Mutations in a minibinder against a bacterial VOC family protein

The site on this bacterial VOC family protein posed a mixed chemical problem. It offered exposed strand edges, whose backbone groups can accept a partner strand, among largely polar side chains of both charges. A binder had to satisfy these groups in competition with water. All structures and changes in binding described here were computational predictions, with no experimental confirmation.

Target sequence: MYNALHTAAQQPHKQRGGDTMKVTRFSGLNVNAADFDTTVKFYEDVLGATVNVRHQVAGVDVARMSLGGVGIGLFDASGGDRPGVPHHTFVMEWGEDMDATIKTLEGRGAKVEGTRQHGEGPGYSVYVNDPSGNRIELSTDPN

Starting minibinder, 73 residues: GVREYKYTLVVAFPLNPDKTAKEITEDAREKSKKAIEDFRKKHGIKENTKPIINYDIIPSEGKIYVSVYYEKQ

Predicted structure:
């Protein structure tokens, strides 16, 4: 029996995802780069962005940058617009069951366009398009 | 100060339409284990080094991608 202290890490484990899904904050945005290296340099040299990480996601070169307090993912799009690359990322509250989350979003009328399991931990992302085709990532983790 | 990932491996598998996203991801994790181990050995990366891994289901391409990367040493 814990004293009156509940840590966020010890909140009752909720396995009924979906019912509790909500966006909690903005995480960042992603932009496509027709010329990846040149575009990274533009953000750094012209706009003063800081490049924090360079890696690949789904076989695509990505630079994670900070600019004006906002996270920006720059994705190599030399082959054209990449339909799986989200325009915007929001943080959501969800349970550990990705499939329940997907079912809830679909029950609300969304079409889930993809998912990403974040390594070996419980974190994941679900990707949806809004009715105008804007691509949205809903992530369990802040960026 | 840029974190760079020098050793990057990407493998892909076709989606199984009869499986849930969780099942597809778990199957990809299992199928990719040997490729990850071989890649680590090929580049001399120590056994206890943890990579960053993502499992990306992209239905429009009919694939799940396993993206594995290690920090530049």
């Amino acid at each position: 029996m814990y004293n009156a202290l509940h840590t966020a890490a010890q909140q009752p484990h909720k396995q009924r995802g979906g019912d509790t899904m909500k966006v909690t904050r903005f995480s960042g945005l992603n932009v496509n780069a027709a010329d990846f290296d040149t575009t990274v340099k533009f953000y750094e040299d012209v706009l003063g962005a800081t490049v924090n990480v360079r890696h690949q996601v789904a076989g695509v070169d990505v630079a994670r940058m900070s600019l004006g307090g906002v996270g920006i993912g720059l994705f190599d799009a030399s082959g054209g617009d990449r339909p799986g690359v989200p325009h915007h990322t929001f943080v959501m509250e969800w349970g550990e069951d990705m499939d329940a989350t997907i079912k809830t979003l679909e029950g609300r009328g969304a079409k889930v366009e993809g998912t990403r399991q974040h390594g070996e931990g419980p974190g994941y992302s679900v990707y949806v398009n809004d009715p105008s085709g804007n691509r949205i990532e809903l992530s369990t983790d802040p960026n | 100060g840029v974190r760079e990932y020098k050793y990057t491996l990407v493998v892909a598998f076709p989606l199984n339409p009869d499986k849930t996203a969780k099942e597809i991801t778990e199957d990809a994790r299992e199928k990719s284990k040997k490729a990850i181990e071989d890649f680590r050995k090929k580049h001399g990366i120590k056994e206890n080094t943890k990579p960053i891994i993502n499992y990306d289901i992209i239905p429009s391409e009919g694939k799940i991608y396993v993206s594995v990367y290690y920090e530049k040493q």

In the starting model, the binder's first strand paired with target Asn52 and Arg54, and its second strand with target Thr115, Gln117 and Gly119. The beginning of its first helix met target Asp99. Every mutation below was in the binder, and each variant was built from and compared with the current lead, initially the starting design.

Variant 1. Asn54 to His, Asp56 to Asn and Ser60 to Tyr together scored far below the current lead and were discarded. On the second strand, Asn54 had hydrogen-bonded to target Arg116 and Asp56 had formed a salt bridge with it, while the loop residue Ser60 had no lasting contact. The variant could not be placed reliably on the target. Removing a negative charge beside the arginine was a plausible cause, but the three mutations were not separated.

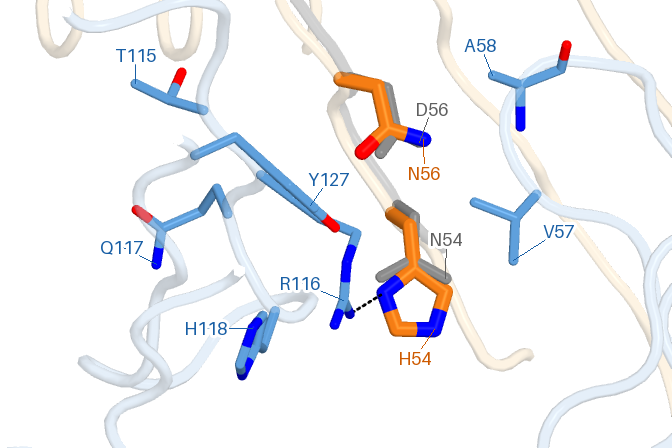
Asn54 to His and Asp56 to Asn near target Arg116, Gln117 and His118, with old side chains in gray, new ones in orange and target residues in blue. These views use one predicted model apiece and draw its polar contacts as dashes; the text follows the consensus of the predictions, so the two can differ.

Variant 2. Asn54 to Ser, made alone, scored level with the current lead and was not kept. The shorter serine still rested against target Arg116 but no longer hydrogen-bonded to it. That bond therefore appeared dispensable, perhaps because water could serve the arginine about as well.

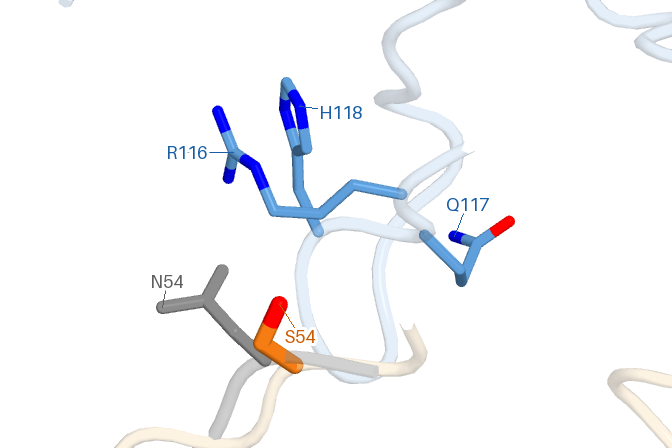
Asn54 to Ser beside target Arg116, Gln117 and His118.

Variant 3. Val10 to Ser, Thr20 to His and Tyr69 to His were expected to hurt binding severely as a set, and none was retained. Val10 on the first strand had only grazed target Ala58 and Gly59, as Tyr69 on the third had grazed target His55 and Gln56. Thr20, in the loop before the first helix, had packed against target Asp99 and hydrogen-bonded to it. No dependable complex emerged. Thr20 had the most contact to lose, although the decline could not be assigned to it.

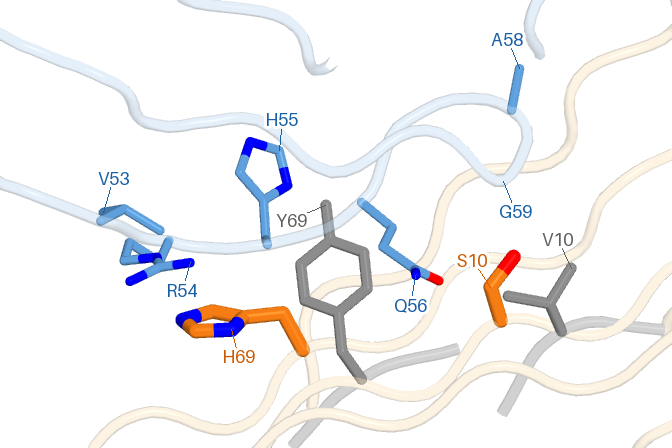
Tyr69 to His and Val10 to Ser, with target Val53 through Gln56, Ala58 and Gly59.

Variant 4. With Thr20 to Asn alone, the design scored below the current lead, which stayed in place. The binding arrangement became uncertain, so no new contact could be set against the threonine's bond to target Asp99. Asparagine can also donate a hydrogen bond, but from a group farther from the backbone. The result suggested that the short reach and branched shape of threonine mattered, beyond its polarity.

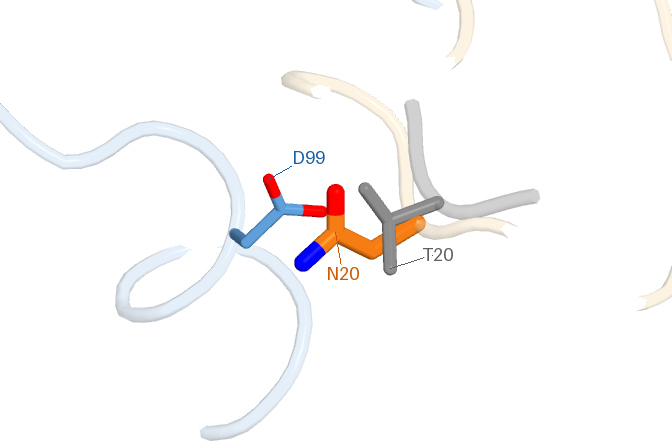
Thr20 to Asn next to target Asp99.

Variant 5. Ala21 to Gly, Tyr55 to Arg and Tyr69 to His jointly scored far below the current lead and were dropped. Ala21, at the start of the helix, had bonded through its backbone to target Asp99. Tyr55, on the second strand, had paired with the backbone of target Gln117, packed against Gln117 and Gly119, and hydrogen-bonded to Glu120. Tyr69 had been marginal. The variant had no trustworthy bound position. Glycine may have loosened the helix, or arginine may have been a poor substitute for the ring despite the nearby glutamate.

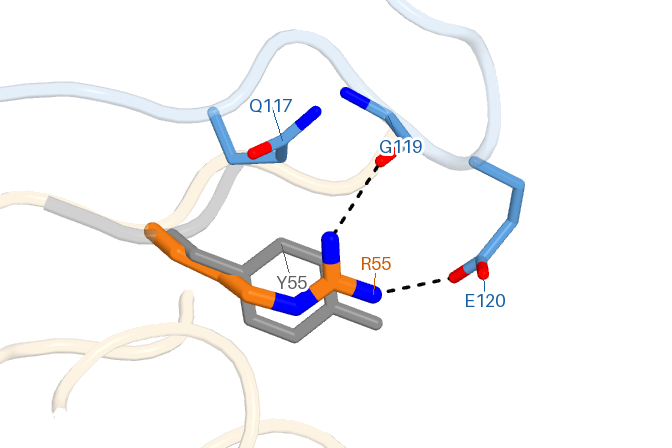
Tyr55 to Arg beside target Gln117, Gly119 and Glu120.

Variant 6. Lys22 to Tyr was expected to hurt binding greatly and was rejected. This helix residue had hydrogen-bonded to target Asp99 through its backbone, which tyrosine could in principle also do, yet the variant could not be positioned with confidence. The contacts did not explain the loss. One possibility was that a large, rigid ring fitted poorly at the start of the helix.

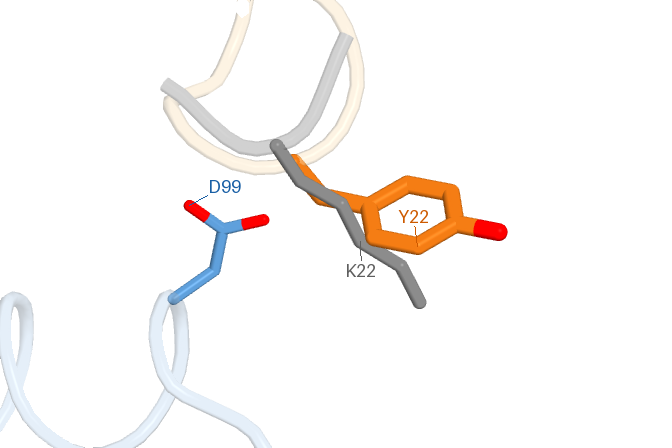
Lys22 to Tyr near target Asp99.

Variant 7. Ile57 to Val scored above the current lead and replaced it. Both residues made the same backbone hydrogen bond from the second strand to target Thr115, so the contacts gave no reason for the gain. Valine retains the branching that suits a strand with one carbon fewer, which may have allowed a slightly easier fit.

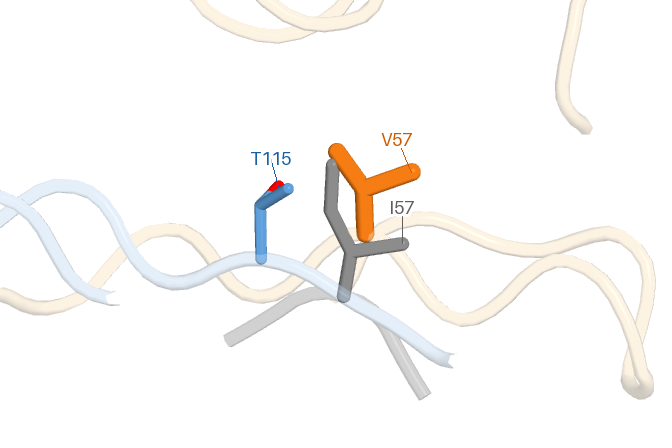
Ile57 to Val opposite target Thr115.

Variant 8. Val2 to Arg was expected to help binding and was carried forward with Val57. In the loop at the binder's N terminus, valine had packed against target Val51, Val53 and Arg54, whereas arginine found no stable partner. Elsewhere, binder Val10 gained contact with target Gly59, and binder Ile52 and Asn54 with target His55. Binder Arg3 lost its backbone bonds to target Asn52 and Arg54, and binder Tyr5 left target Val53. Any benefit seemed indirect, possibly arising from a shift in how the binder sat.

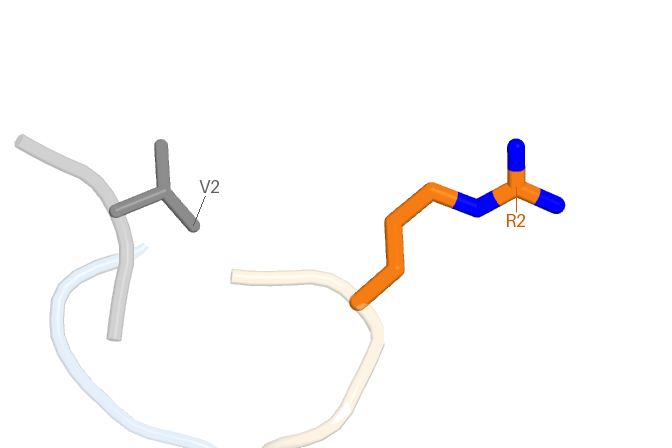
Val2 to Arg, with the old binder laid onto the new pose and no target residue near enough to be drawn.

Variant 9. Thr8 to Asn, Arg29 to Gln and Tyr69 to Ser together scored above the current lead, and all three were adopted. On the first strand, Asn8 lay against target Gln56 as threonine had. On the helix, Arg29 had formed a salt bridge with target Glu120, which Gln29 only brushed. Position 69 remained peripheral. Meanwhile, binder Arg2 gained a salt bridge with target Glu44 and contact with Val51, and binder Arg3 regained its backbone bond to target Asn52. Binder Asn54 lost bonds to target His55 and Gln56, and binder Asp56 lost contact with target Val57. No single mutation could be credited, but the bridge to Glu120 was evidently not essential.

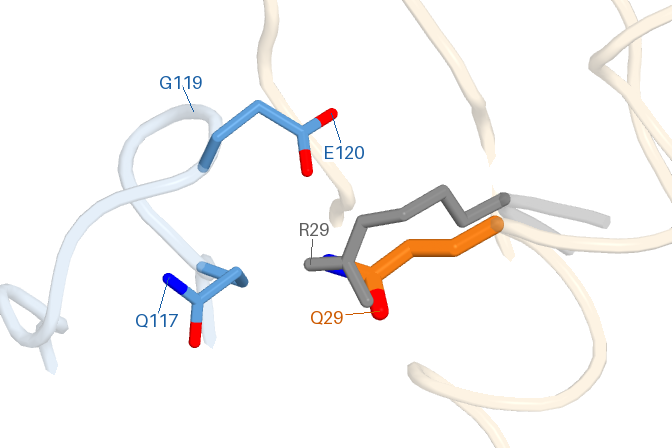
Arg29 to Gln near target Gln117, Gly119 and Glu120.

Variant 10. Arg2 to Lys was expected neither to help nor to hurt, and arginine was retained. Lysine still touched target Val51 and likewise put a positive charge near target Arg54, but it did not bridge to target Glu44. This salt bridge at the edge of the interface apparently contributed little.

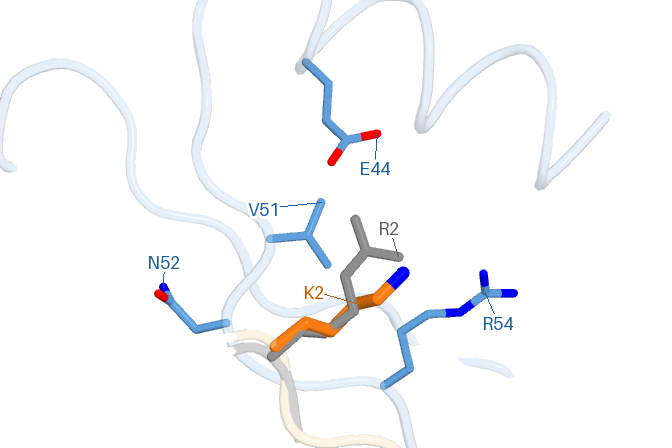
Arg2 to Lys among target Glu44, Val51, Asn52 and Arg54.

Variant 11. After Tyr55 to Gly, the design scored far below the current lead and was set aside. The backbone bond to target Gln117 survived, but the packing against Gln117 and Gly119 and the hydrogen bond to Glu120 disappeared. Binder Arg2 and Ser67 also lost contacts, and new ones from binder Gln29 to target Gly119 and binder Ile58 to target Pro83 did not compensate. Strand pairing alone thus seemed insufficient. A flat ring can lie closely over a target glycine, and replacing it with glycine probably also made the binder's strand more flexible.

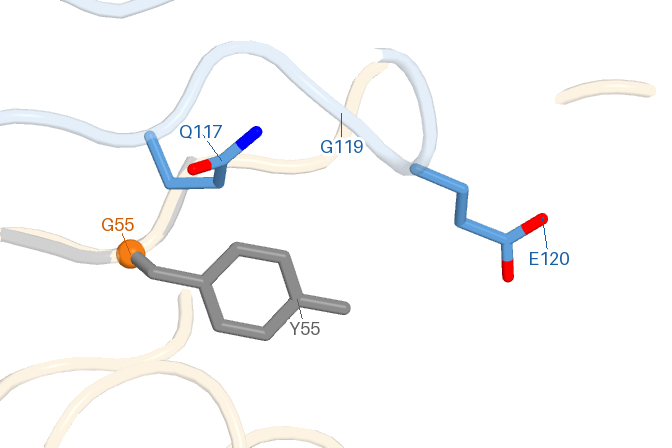
Tyr55 to Gly beside target Gln117, Gly119 and Glu120.

Variant 12. Arg2 to Val, a return to the starting residue, scored on a par with the current lead and was not adopted. Valine packed against target Val51, Val53 and Arg54, giving up the bridge to Glu44 but also removing the like charge near Arg54. Binder Tyr5, Tyr65 and Ser67 lost some packing. These effects may have cancelled, and the earlier advantage of arginine seemed to depend on the rest of the sequence.

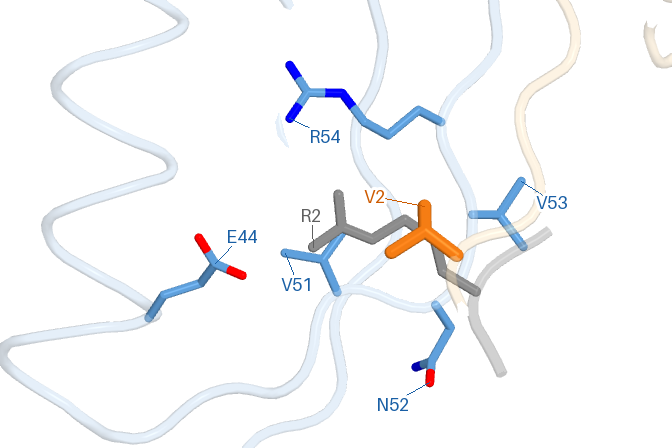
Arg2 to Val with target Glu44 and Val51 through Arg54.

Variant 13. Tyr5 to Phe made no appreciable difference to predicted binding, so the current lead stood. On the first strand, phenylalanine kept the packing against target Val53, Arg54 and His55 and the backbone bond to Arg54. Binder Asn8 added a bond to the backbone of target Gln56. The ring and backbone appeared to supply the interaction without the hydroxyl.

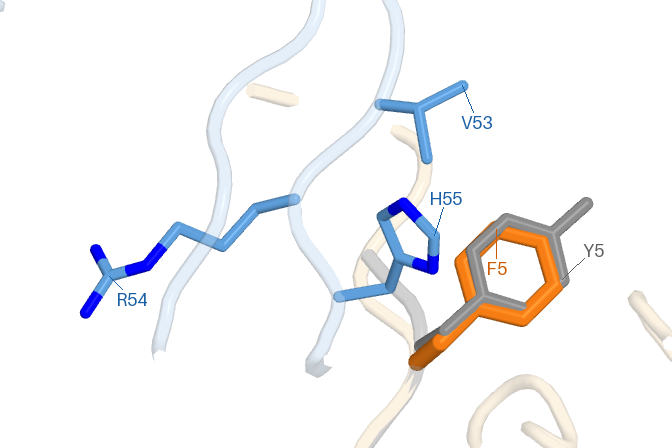
Tyr5 to Phe against target Val53, Arg54 and His55.

Variant 14. Tyr65 to Phe scored about even with the current lead and was not carried forward. Both rings, on the third strand, rested on target Ala58. An alanine methyl group offers only nonpolar contact, consistent with the hydroxyl being unnecessary.

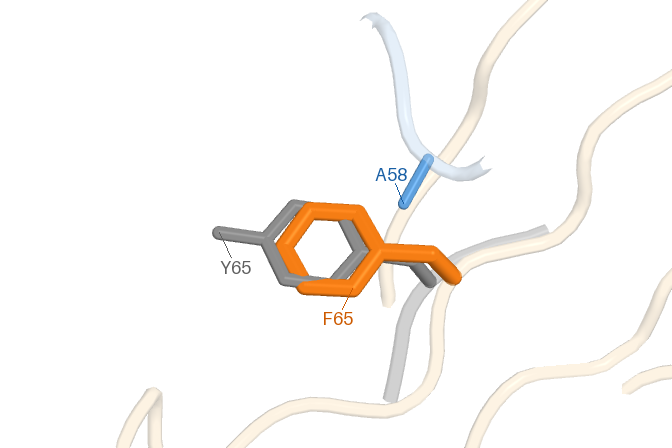
Tyr65 to Phe next to target Ala58.

Variant 15. For Asn8 to Gly, the expected effect was neutral, and asparagine stayed. Glycine kept only a faint contact with target Gln56, which binder Tyr5 now packed against, while binder Lys22 gained packing and a salt bridge with target Asp97. Binder Arg2 left target Val51, and binder Arg3 lost its backbone bonds to target Asn52 and Arg54. The gains may have offset the looser N terminus.

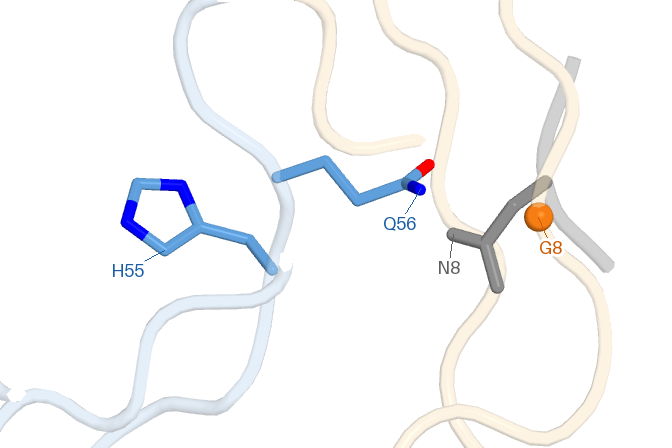
Asn8 to Gly near target His55 and Gln56.

Variant 16. Arg2 to Glu, Glu4 to Asp and Lys22 to Ile in combination scored much like the current lead and were not kept. Glu2 lost the contacts with target Glu44 and Val51 and only skimmed Arg54. On the first strand, Asp4 lost the slight contact that glutamate had made with that arginine. Ile22 preserved the backbone bond to target Asp99 and added packing against Asp97, Met98 and Asp99. Binder Asn54 and Asp56 gained contacts with target Gln56 and Ala58, respectively, while binder Val10 and Ser67 lost packing. Opposing effects could have been hidden, but position 22 did not strictly need a positive charge.

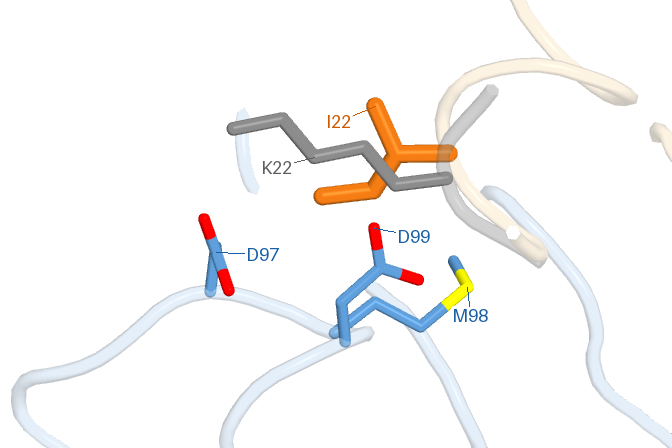
Lys22 to Ile beside target Asp97, Met98 and Asp99.

The best design overall was variant 9, which carried Val2 to Arg, Thr8 to Asn, Arg29 to Gln, Ile57 to Val and Tyr69 to Ser. It scored far above the starting design, and its interface was predicted with confidence.

Final sequence: GRREYKYNLVVAFPLNPDKTAKEITEDAQEKSKKAIEDFRKKHGIKENTKPIINYDVIPSEGKIYVSVSYEKQ

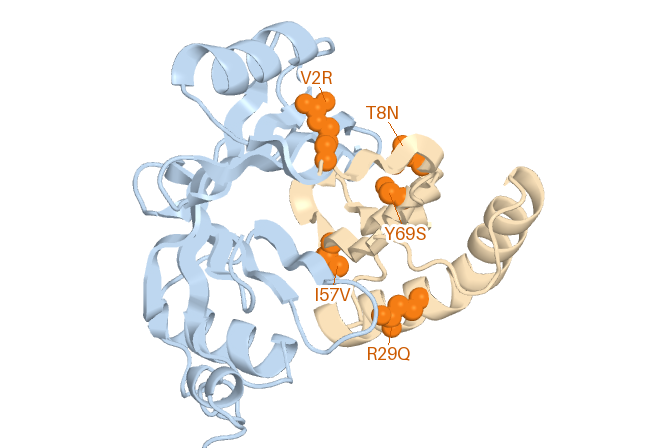
The whole final complex, with the target in pale blue, the binder in pale orange and side chains that differ from the start as orange spheres.

The predictions favored a binder that paired with both target strand edges, through binder Arg3 and Tyr5 on one side and Ile53, Tyr55 and Val57 on the other. The clearest side-chain preference was for tyrosine at binder position 55, covering target Gln117 and Gly119 and reaching Glu120. At target Asp99, they favored threonine at binder position 20, followed by backbone hydrogen bonds from positions 21 and 22. Valine was preferred to isoleucine at binder position 57. Binder Asp56 lay against target Arg116 and binder Glu61 bridged to target Arg82, but neither was tested alone.

Either tyrosine or phenylalanine suited binder positions 5 and 65, position 54 accepted either asparagine or serine, and positions 2 and 8 were permissive. Salt bridges to target Glu44 and Glu120 appeared optional. The predictions argued against glycine at binder position 55, tyrosine at 22 and asparagine at 20, and for caution with the combined mutations that altered the residues facing target Arg116 or Asp99.